Researcher: The target is Cas2, a CRISPR-associated endonuclease from Halomonas. Where does our nanobody sit?

Modeller: On a patch where helices, strands and loops meet. Every structure here, and every gain, loss or tie, is calculated rather than measured.

Researcher: Both chains are numbered sequentially, with no antibody scheme.

The target is: MAVTGVNWLVCYDIRDSRRLRRVHRCCRHWGMPLQRSVFACALKAEDLGVMIEELRSLMDEGEDDVRLYPIEDLANAIIQGTTRLPLMVESLIRMQQQGIVDDDREPEG

The starting nanobody is: QVQLQESGGGLVQAGGSLRLSCAASGNTFSLLSMGWYRQAPGKEREFVAAIFYSGSTDYADSVKGRFTISRDNAKNTVYLQMNSLKPEDTAVYYCASGDGLYWGQGTQVTVSS

Predicted structure:
């Protein structure tokens, strides 16, 4: 039974506000926001390469930090604090469908 | 944690079309990628199509050009549009999360000649 793609955590620290907005928009295309500057992405091998090249073109390698960690799954994630992943994901999906949230600002996590 | 429910199966004549739906509920992280599989009597379950959060897709060679997978992230629903159906497409169709952890119970598709 085939499992499609590999899950990745994509984490970034971008020092410039314009580059930050562009990196965030890129990550929003590829994956689901988990918290500030952290995305979960399910990617086939060729899509990983495309995403890495896009991120490289948007960042300043001398000032910025972008990291991609392979993970198995998020089904058993432990979440504490005021933000709940199911609620946050549900809200983002609804806003995205309605076009309400269409800016470069980092989501609060 | 995640429940998957297929619908839209049935009996159709060869050359016809059907649209399958897979509704998901629960923790949406398992929905980063979704797929369709099928199993004909006496055969092993085989891959049909997959869709990723970004909209990227992958298809088995036997269905390319005839089947289209799509998703509506707002509804947590994945669709399989099946056109130009052949008797060989007769099977139980299963929806599954891309990590392989969650499977629906299946929906029967029967294509008569």
């Amino acid at each position: 039974m085939a499992v499609t793609g590999v899950n990745w955590l994509v984490c970034y620290d971008i020092r410039d506000s314009r580059r930050l907005r562009r990196v965030h928009r890129c990550c929003r295309h590829w994956g689901m926001p988990l918290q500030r500057s952290v995305f979960a992405c399910a990617l086939k091998a060729e899509d990983l390469g495309v995403m890495i090249e896009e991120l490289r073109s948007l960042m300043d390698e001398g000032e910025d930090d972008v990291r991609l960690y392979p993970i198995e799954d998020l089904a058993n994630a432990i979440i504490q604090g005021t933000t709940r992943l199911p609620l946050m994901v549900e809200s983002l999906i609804r806003m995205q469908q309605q076009g309400i949230v269409d800016d470069d600002r980092e989501p609060e996590g | 944690q995640v429940q998957l429910q297929e619908s839209g199966g049935g009996l159709v004549q060869a050359g016809g079309s059907l649209r399958l739906s897979c509704a998901a509920s629960g923790n949406t992280f398992s929905l980063l990628s979704m797929g369709w599989y099928r199993q004909a009597p006496g055969k092993e379950r085989e891959f049909v199509a997959a869709i990723f959060y970004s909209g990227s897709t992958d298809y088995a060679d036997s269905v390319k050009g005839r089947f289209t997978i799509s998703r509506d992230n707002a509804k947590n629903t994945v669709y399989l549009q099946m056109n130009s159906l052949k008797p060989e497409d007769t099977a139980v169709y299963y929806c599954a999360s891309g990590d392989g952890l969650y499977w629906g119970q299946g929906t029967q598709v029967t294509v008569s000649s």

What does leucine 32 to isoleucine do, in CDR1?

Modeller: It is predicted to weaken binding. Leucine rests against target Met32 and Ala40, and the mutant cannot be placed reliably. Branching nearer the backbone may spoil the fit.

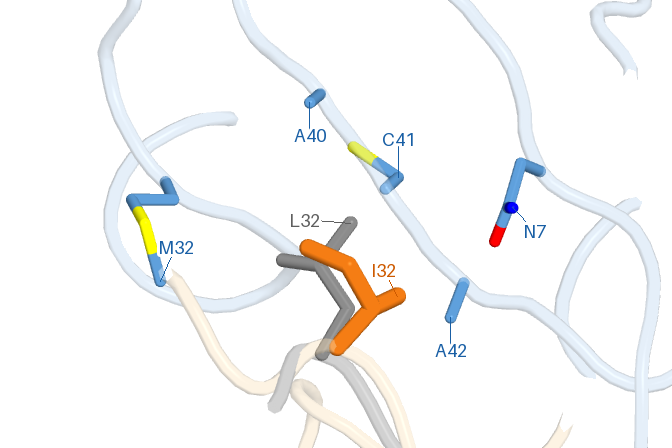
Leucine 32 to isoleucine near target Met32 and Ala40, with the old side chain gray, the new orange and target residues blue. Each close-up shows one of several predicted models, with close polar atoms joined by dashes; some don't hold up in repeat predictions, and the text doesn't count them.

Researcher: And tyrosine 53 to asparagine, in CDR2?

Modeller: The predicted effect is negative. The ring covers target Gly31 and Met32, which a short polar amide probably cannot do, though the mutant's position is uncertain.

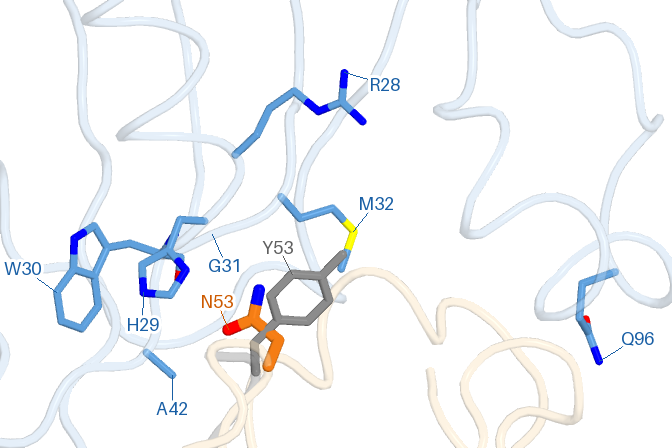
Tyrosine 53 to asparagine near target Gly31 and Met32.

Researcher: Next door, phenylalanine 52 to alanine?

Modeller: That is predicted to destabilize the complex severely. Phenylalanine spans target Thr4, Gly5, Ala42, Leu43 and Lys44. No dependable arrangement emerges with alanine, whose methyl presumably leaves that surface bare.

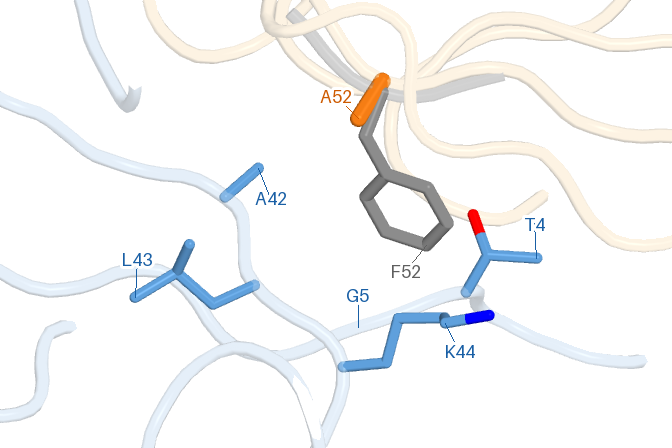
Phenylalanine 52 to alanine near target Thr4, Ala42 and Lys44.

Researcher: Suppose we combine threonine 28 to serine, tyrosine 53 to methionine and, in CDR3, aspartate 99 to glutamate.

Modeller: Together they are predicted to weaken binding. Threonine meets target Val89, tyrosine covers Gly31 and Met32, and aspartate grazes Val3 and Asp73. The new contacts are unclear, and no single replacement can be blamed.

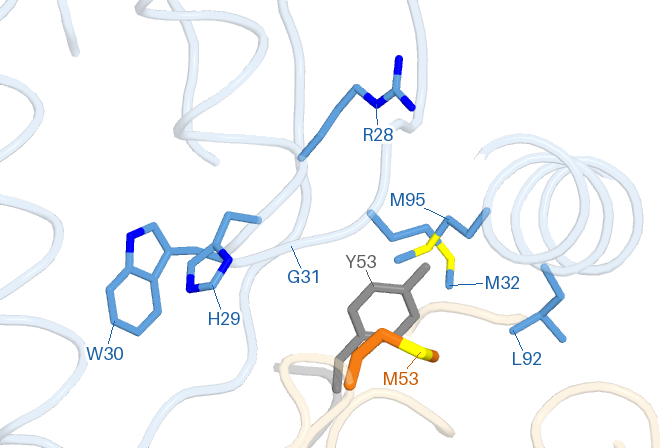
Tyrosine 53 to methionine near target Gly31 and Met32.

Researcher: What about leucine 31 to phenylalanine, in CDR1?

Modeller: This is predicted to strengthen binding, and becomes the incumbent, our best design so far. Leucine has no consistent partner, and the ring only brushes target Met32, so the contacts hardly explain the gain.

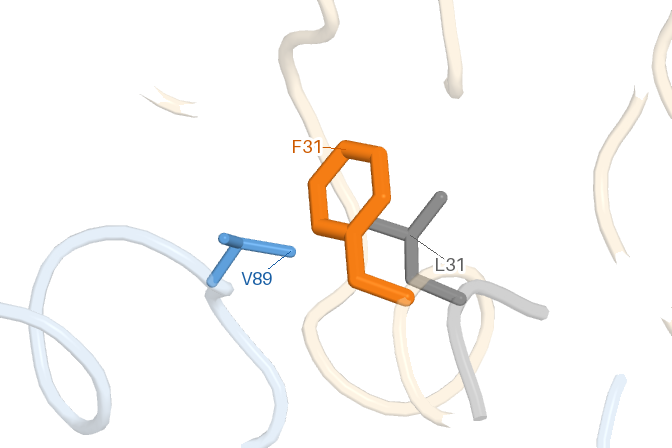
Leucine 31 to phenylalanine, shown with target Val89.

Researcher: On that background, phenylalanine 29 to valine, leucine 32 to tryptophan and tyrosine 53 to leucine?

Modeller: The predicted effect is strongly negative. In the incumbent, Phe29 touches target Leu74, Leu32 meets Met32 and Ala40, and Tyr53 covers Gly31 and Met32 while hydrogen bonding to Gln96. The mutant has no trustworthy placement, and any of these changes in shape could be responsible.

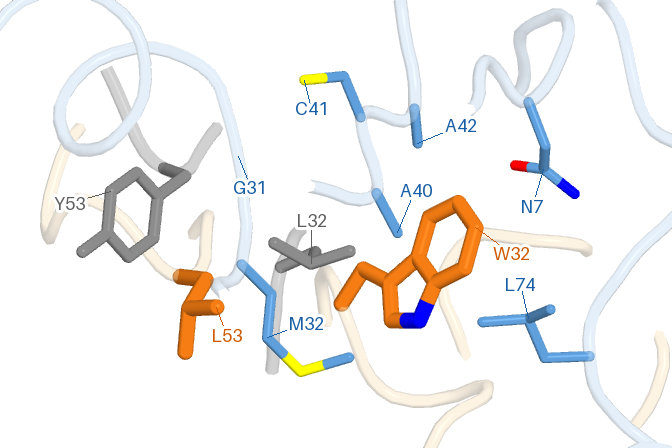
Leucine 32 to tryptophan and tyrosine 53 to leucine near target Gly31, Met32 and Ala40.

Researcher: Asparagine 27 to phenylalanine, in CDR1?

Modeller: It is predicted to weaken binding sharply. Asparagine only skims target Leu87 and Val89, and the ring's location is unresolved, leaving the loss unexplained.

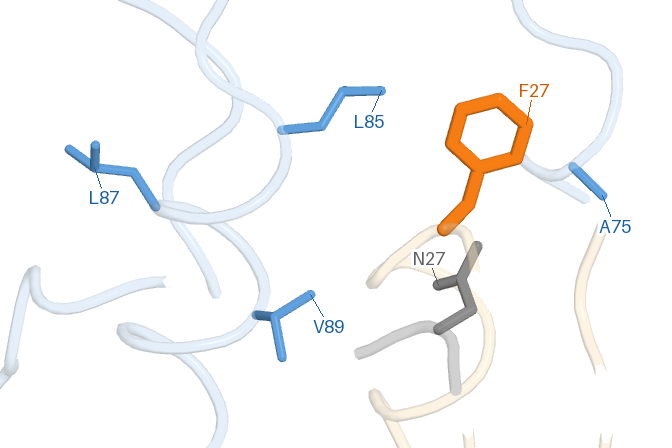
Asparagine 27 to phenylalanine near target Leu87 and Val89.

Researcher: How does leucine 32 to isoleucine fare with our Phe31 present?

Modeller: It is predicted to destabilize the complex greatly. Leucine's packing against target Met32 and Ala40 again gives way to an uncertain placement. The isomers are similarly hydrophobic, so shape probably matters.

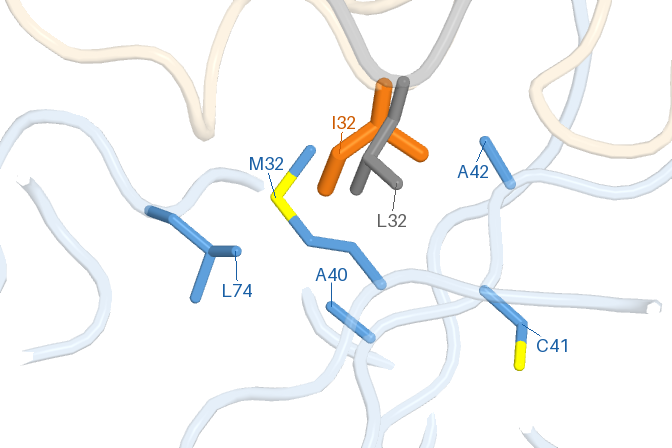
Leucine 32 to isoleucine beside target Met32, Ala40 and Cys41.

Researcher: In CDR3, leucine 101 to arginine?

Modeller: The predicted effect is negative. Leucine lightly touches target Asp73 and Ala75, while arginine forms a salt bridge with Asp73. That pairing may not repay the cost of drawing the charges out of water.

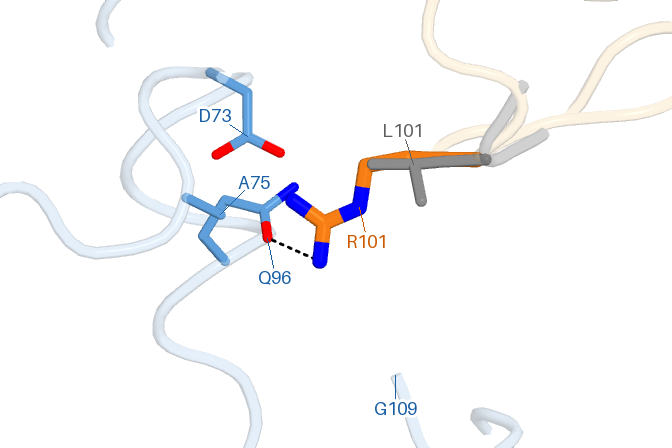
Leucine 101 to arginine near target Asp73 and Ala75.

Researcher: Serine 33 to valine, in CDR1?

Modeller: This mutant is predicted to stabilize the complex and becomes the incumbent. Serine scarcely reaches target Ala42, whereas valine packs against Val3. The nanobody shifts, bringing its Leu32 onto target Gly31 and Ala42, and its Phe52 onto Val3. A small nonpolar group seems to seat both loops more closely.

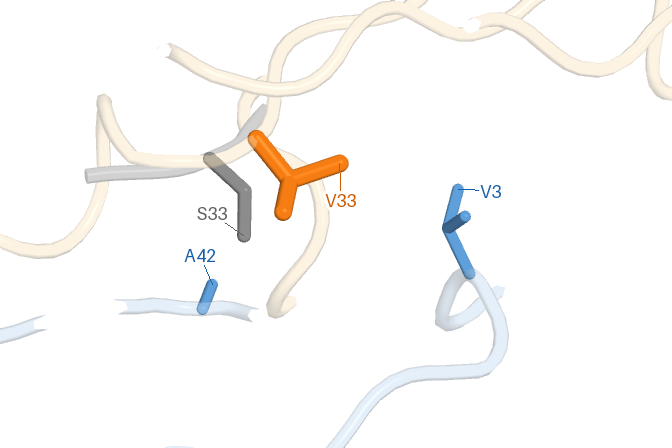
Serine 33 to valine near target Val3 and Ala42.

Researcher: Glycine 98 to phenylalanine, in CDR3?

Modeller: That is predicted to weaken binding. Glycine grazes the target's N-terminus, and the ring settles on target Val3. The nanobody moves and its Tyr102 hydrogen bonds to target Arg94, but its Asn27, Leu32 and Val33 lose packing with target Met88, Cys41 and Val3, respectively. The ring may be displacing valine.

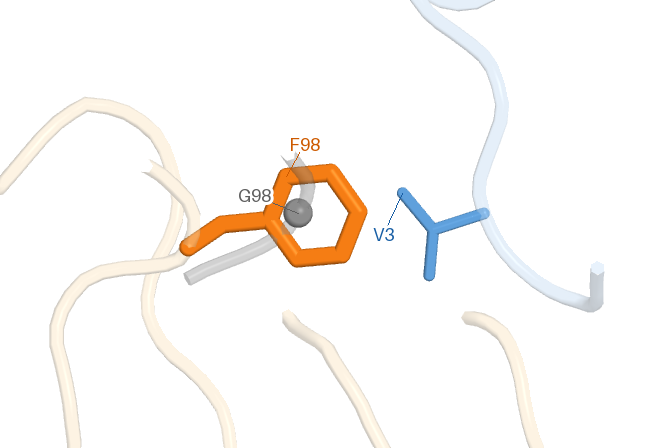
Glycine 98 to phenylalanine beside target Val3.

Researcher: Now threonine 28 to valine, threonine 57 to leucine and glycine 100 to aspartate?

Modeller: Their combined predicted effect is negative. Position 28 goes from glancing contact to packing against target Met32, Leu87, Met88 and Val89, with a backbone hydrogen bond to Leu87. Position 57 keeps its backbone bond to target Lys44, and position 100 moves from skimming Met1 to touching Thr4. However, the nanobody shifts, pulling its Asn27, Leu32 and Phe52 off target Met88, Gly31 and Val3, respectively. Those losses may outweigh the additions.

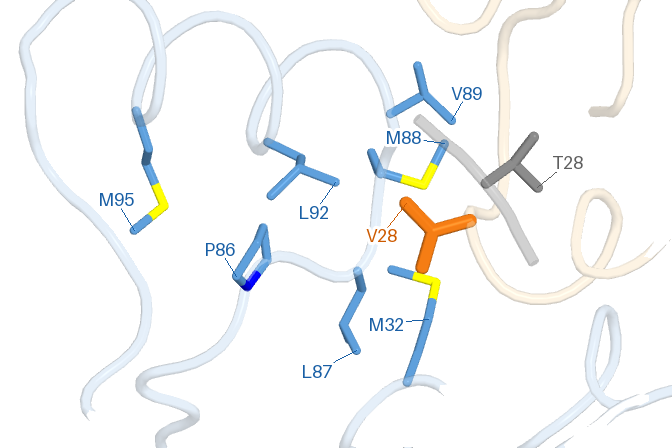
Threonine 28 to valine near target Leu87, Met88 and Val89.

Researcher: Asparagine 27 to tyrosine, leucine 32 to isoleucine and, in CDR2, serine 54 to glycine?

Modeller: The trio is predicted to destabilize the complex. Position 27 trades packing and a hydrogen bond with target Met88 for contact with Met32 and Pro86. Position 54 swaps target Trp30 for a backbone bond to His29. Isoleucine misses target Ala40 and Cys41, and our Phe52 leaves Leu43. Its earlier results make isoleucine a suspect, though it is not isolated here.

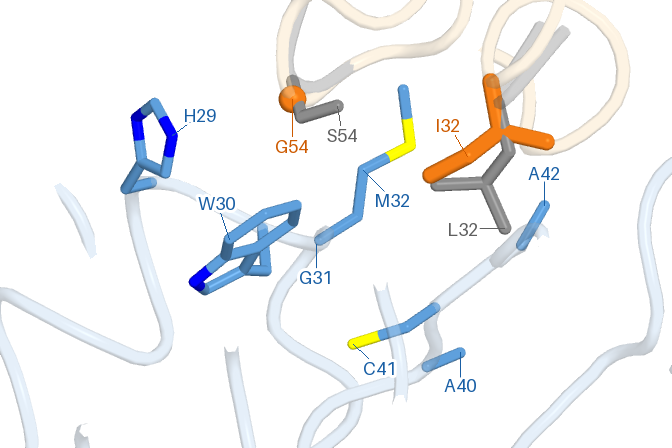
Leucine 32 to isoleucine and serine 54 to glycine near target His29, Trp30 and Ala40.

Researcher: Does tyrosine 53 to asparagine behave differently in this incumbent?

Modeller: It is predicted to weaken binding again, now severely. The ring over target Gly31 and Met32 is gone and no convincing arrangement remains, suggesting that this surface needs broad cover.

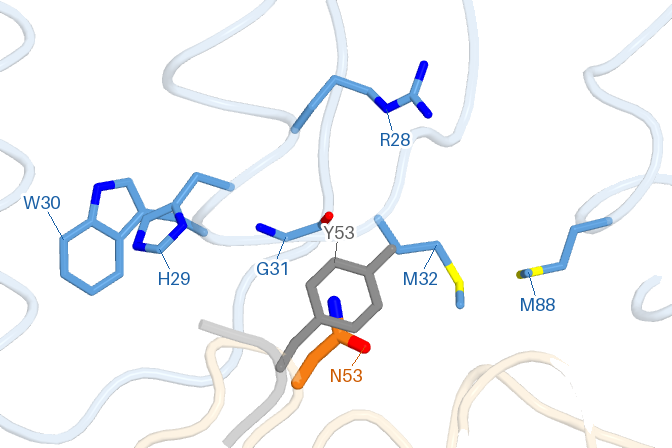
Tyrosine 53 to asparagine beside target Trp30, Gly31 and Met32.

Researcher: And asparagine 27 to tyrosine alone?

Modeller: The predicted effect is about neutral, so the incumbent stays. Packing against target Met32 and Val89 replaces the contact and hydrogen bond with Met88, apparently an even trade. A ring can fit here, so size alone seems not to explain the phenylalanine result, which comes from an earlier background.

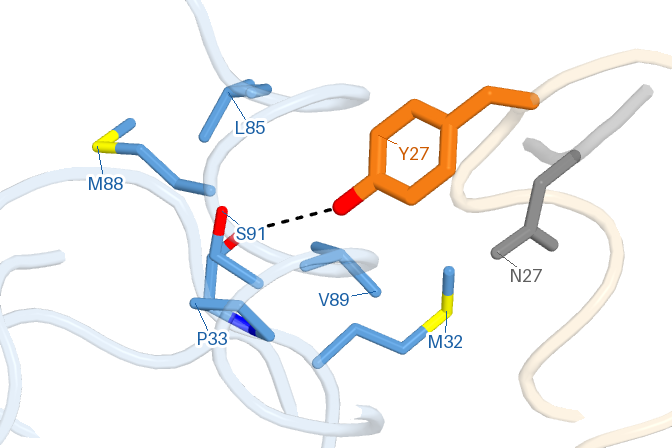
Asparagine 27 to tyrosine near target Met32, Met88 and Val89.

Researcher: What about asparagine 27 to tyrosine with phenylalanine 52 to tyrosine and serine 54 to glycine?

Modeller: This combination is predicted to strengthen binding and becomes the incumbent. Our Tyr27 leaves target Met88 for Met32. Tyr52 keeps target Val3 and Lys44, gives up Gly5, Ala42 and Leu43, and hydrogen bonds to Val3's backbone, plausibly through its hydroxyl. Gly54 exchanges target Trp30 for a backbone bond to His29.

As the nanobody shifts, its Phe29 gains target Val6, Tyr53 gains target His29, Val33 moves from target Val3 to Thr4, and Thr57 loses its bond to target Lys44. Since Tyr27 alone is neutral, the CDR2 replacements probably contribute, but their shares cannot be separated.

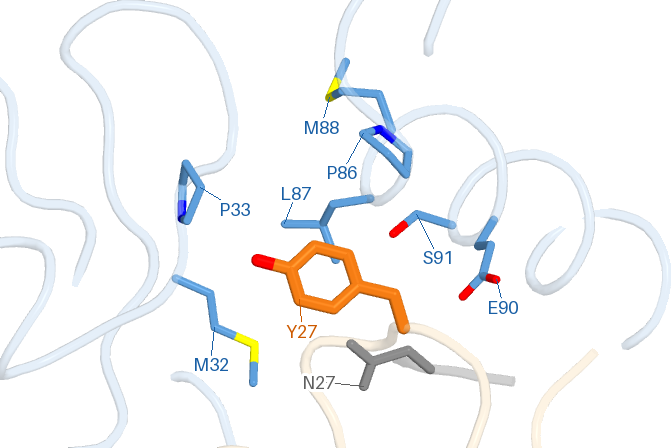
Asparagine 27 to tyrosine near target Met32, Pro86 and Met88.

Researcher: Which design is best overall?

Modeller: That one, carrying Tyr27, Phe31, Val33, Tyr52 and Gly54. It is predicted to stabilize the complex far beyond the start, with a confidently modelled interface.

Its sequence is: QVQLQESGGGLVQAGGSLRLSCAASGYTFSFLVMGWYRQAPGKEREFVAAIYYGGSTDYADSVKGRFTISRDNAKNTVYLQMNSLKPEDTAVYYCASGDGLYWGQGTQVTVSS

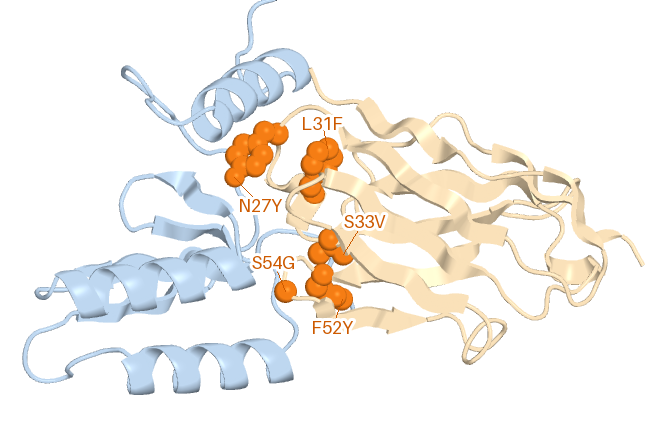
The final complex, with the target pale blue, the nanobody pale orange and side chains that differ from the start as orange spheres.

Researcher: So what does this target want?

Modeller: The predictions favor hydrophobic cover around target Met32, supplied by the nanobody's Tyr27, Phe29, Leu32 and Tyr53, with Phe29 reaching target Leu34, Leu74 and Leu87. They favor phenylalanine at our position 31, leucine at 32, a small nonpolar side chain at 33, and rings at 52 and 53, with Tyr52 and Gly54 supported only in combination. Polar links complete the interface: our Ser56 to target Asp47, Asp58 to target Lys44, and the Asp99 backbone to target Thr4.

They disfavor isoleucine at our position 32, small side chains at 52 or 53, phenylalanine at 27 or 98, arginine at 101, and new contacts that come at the expense of the central packing.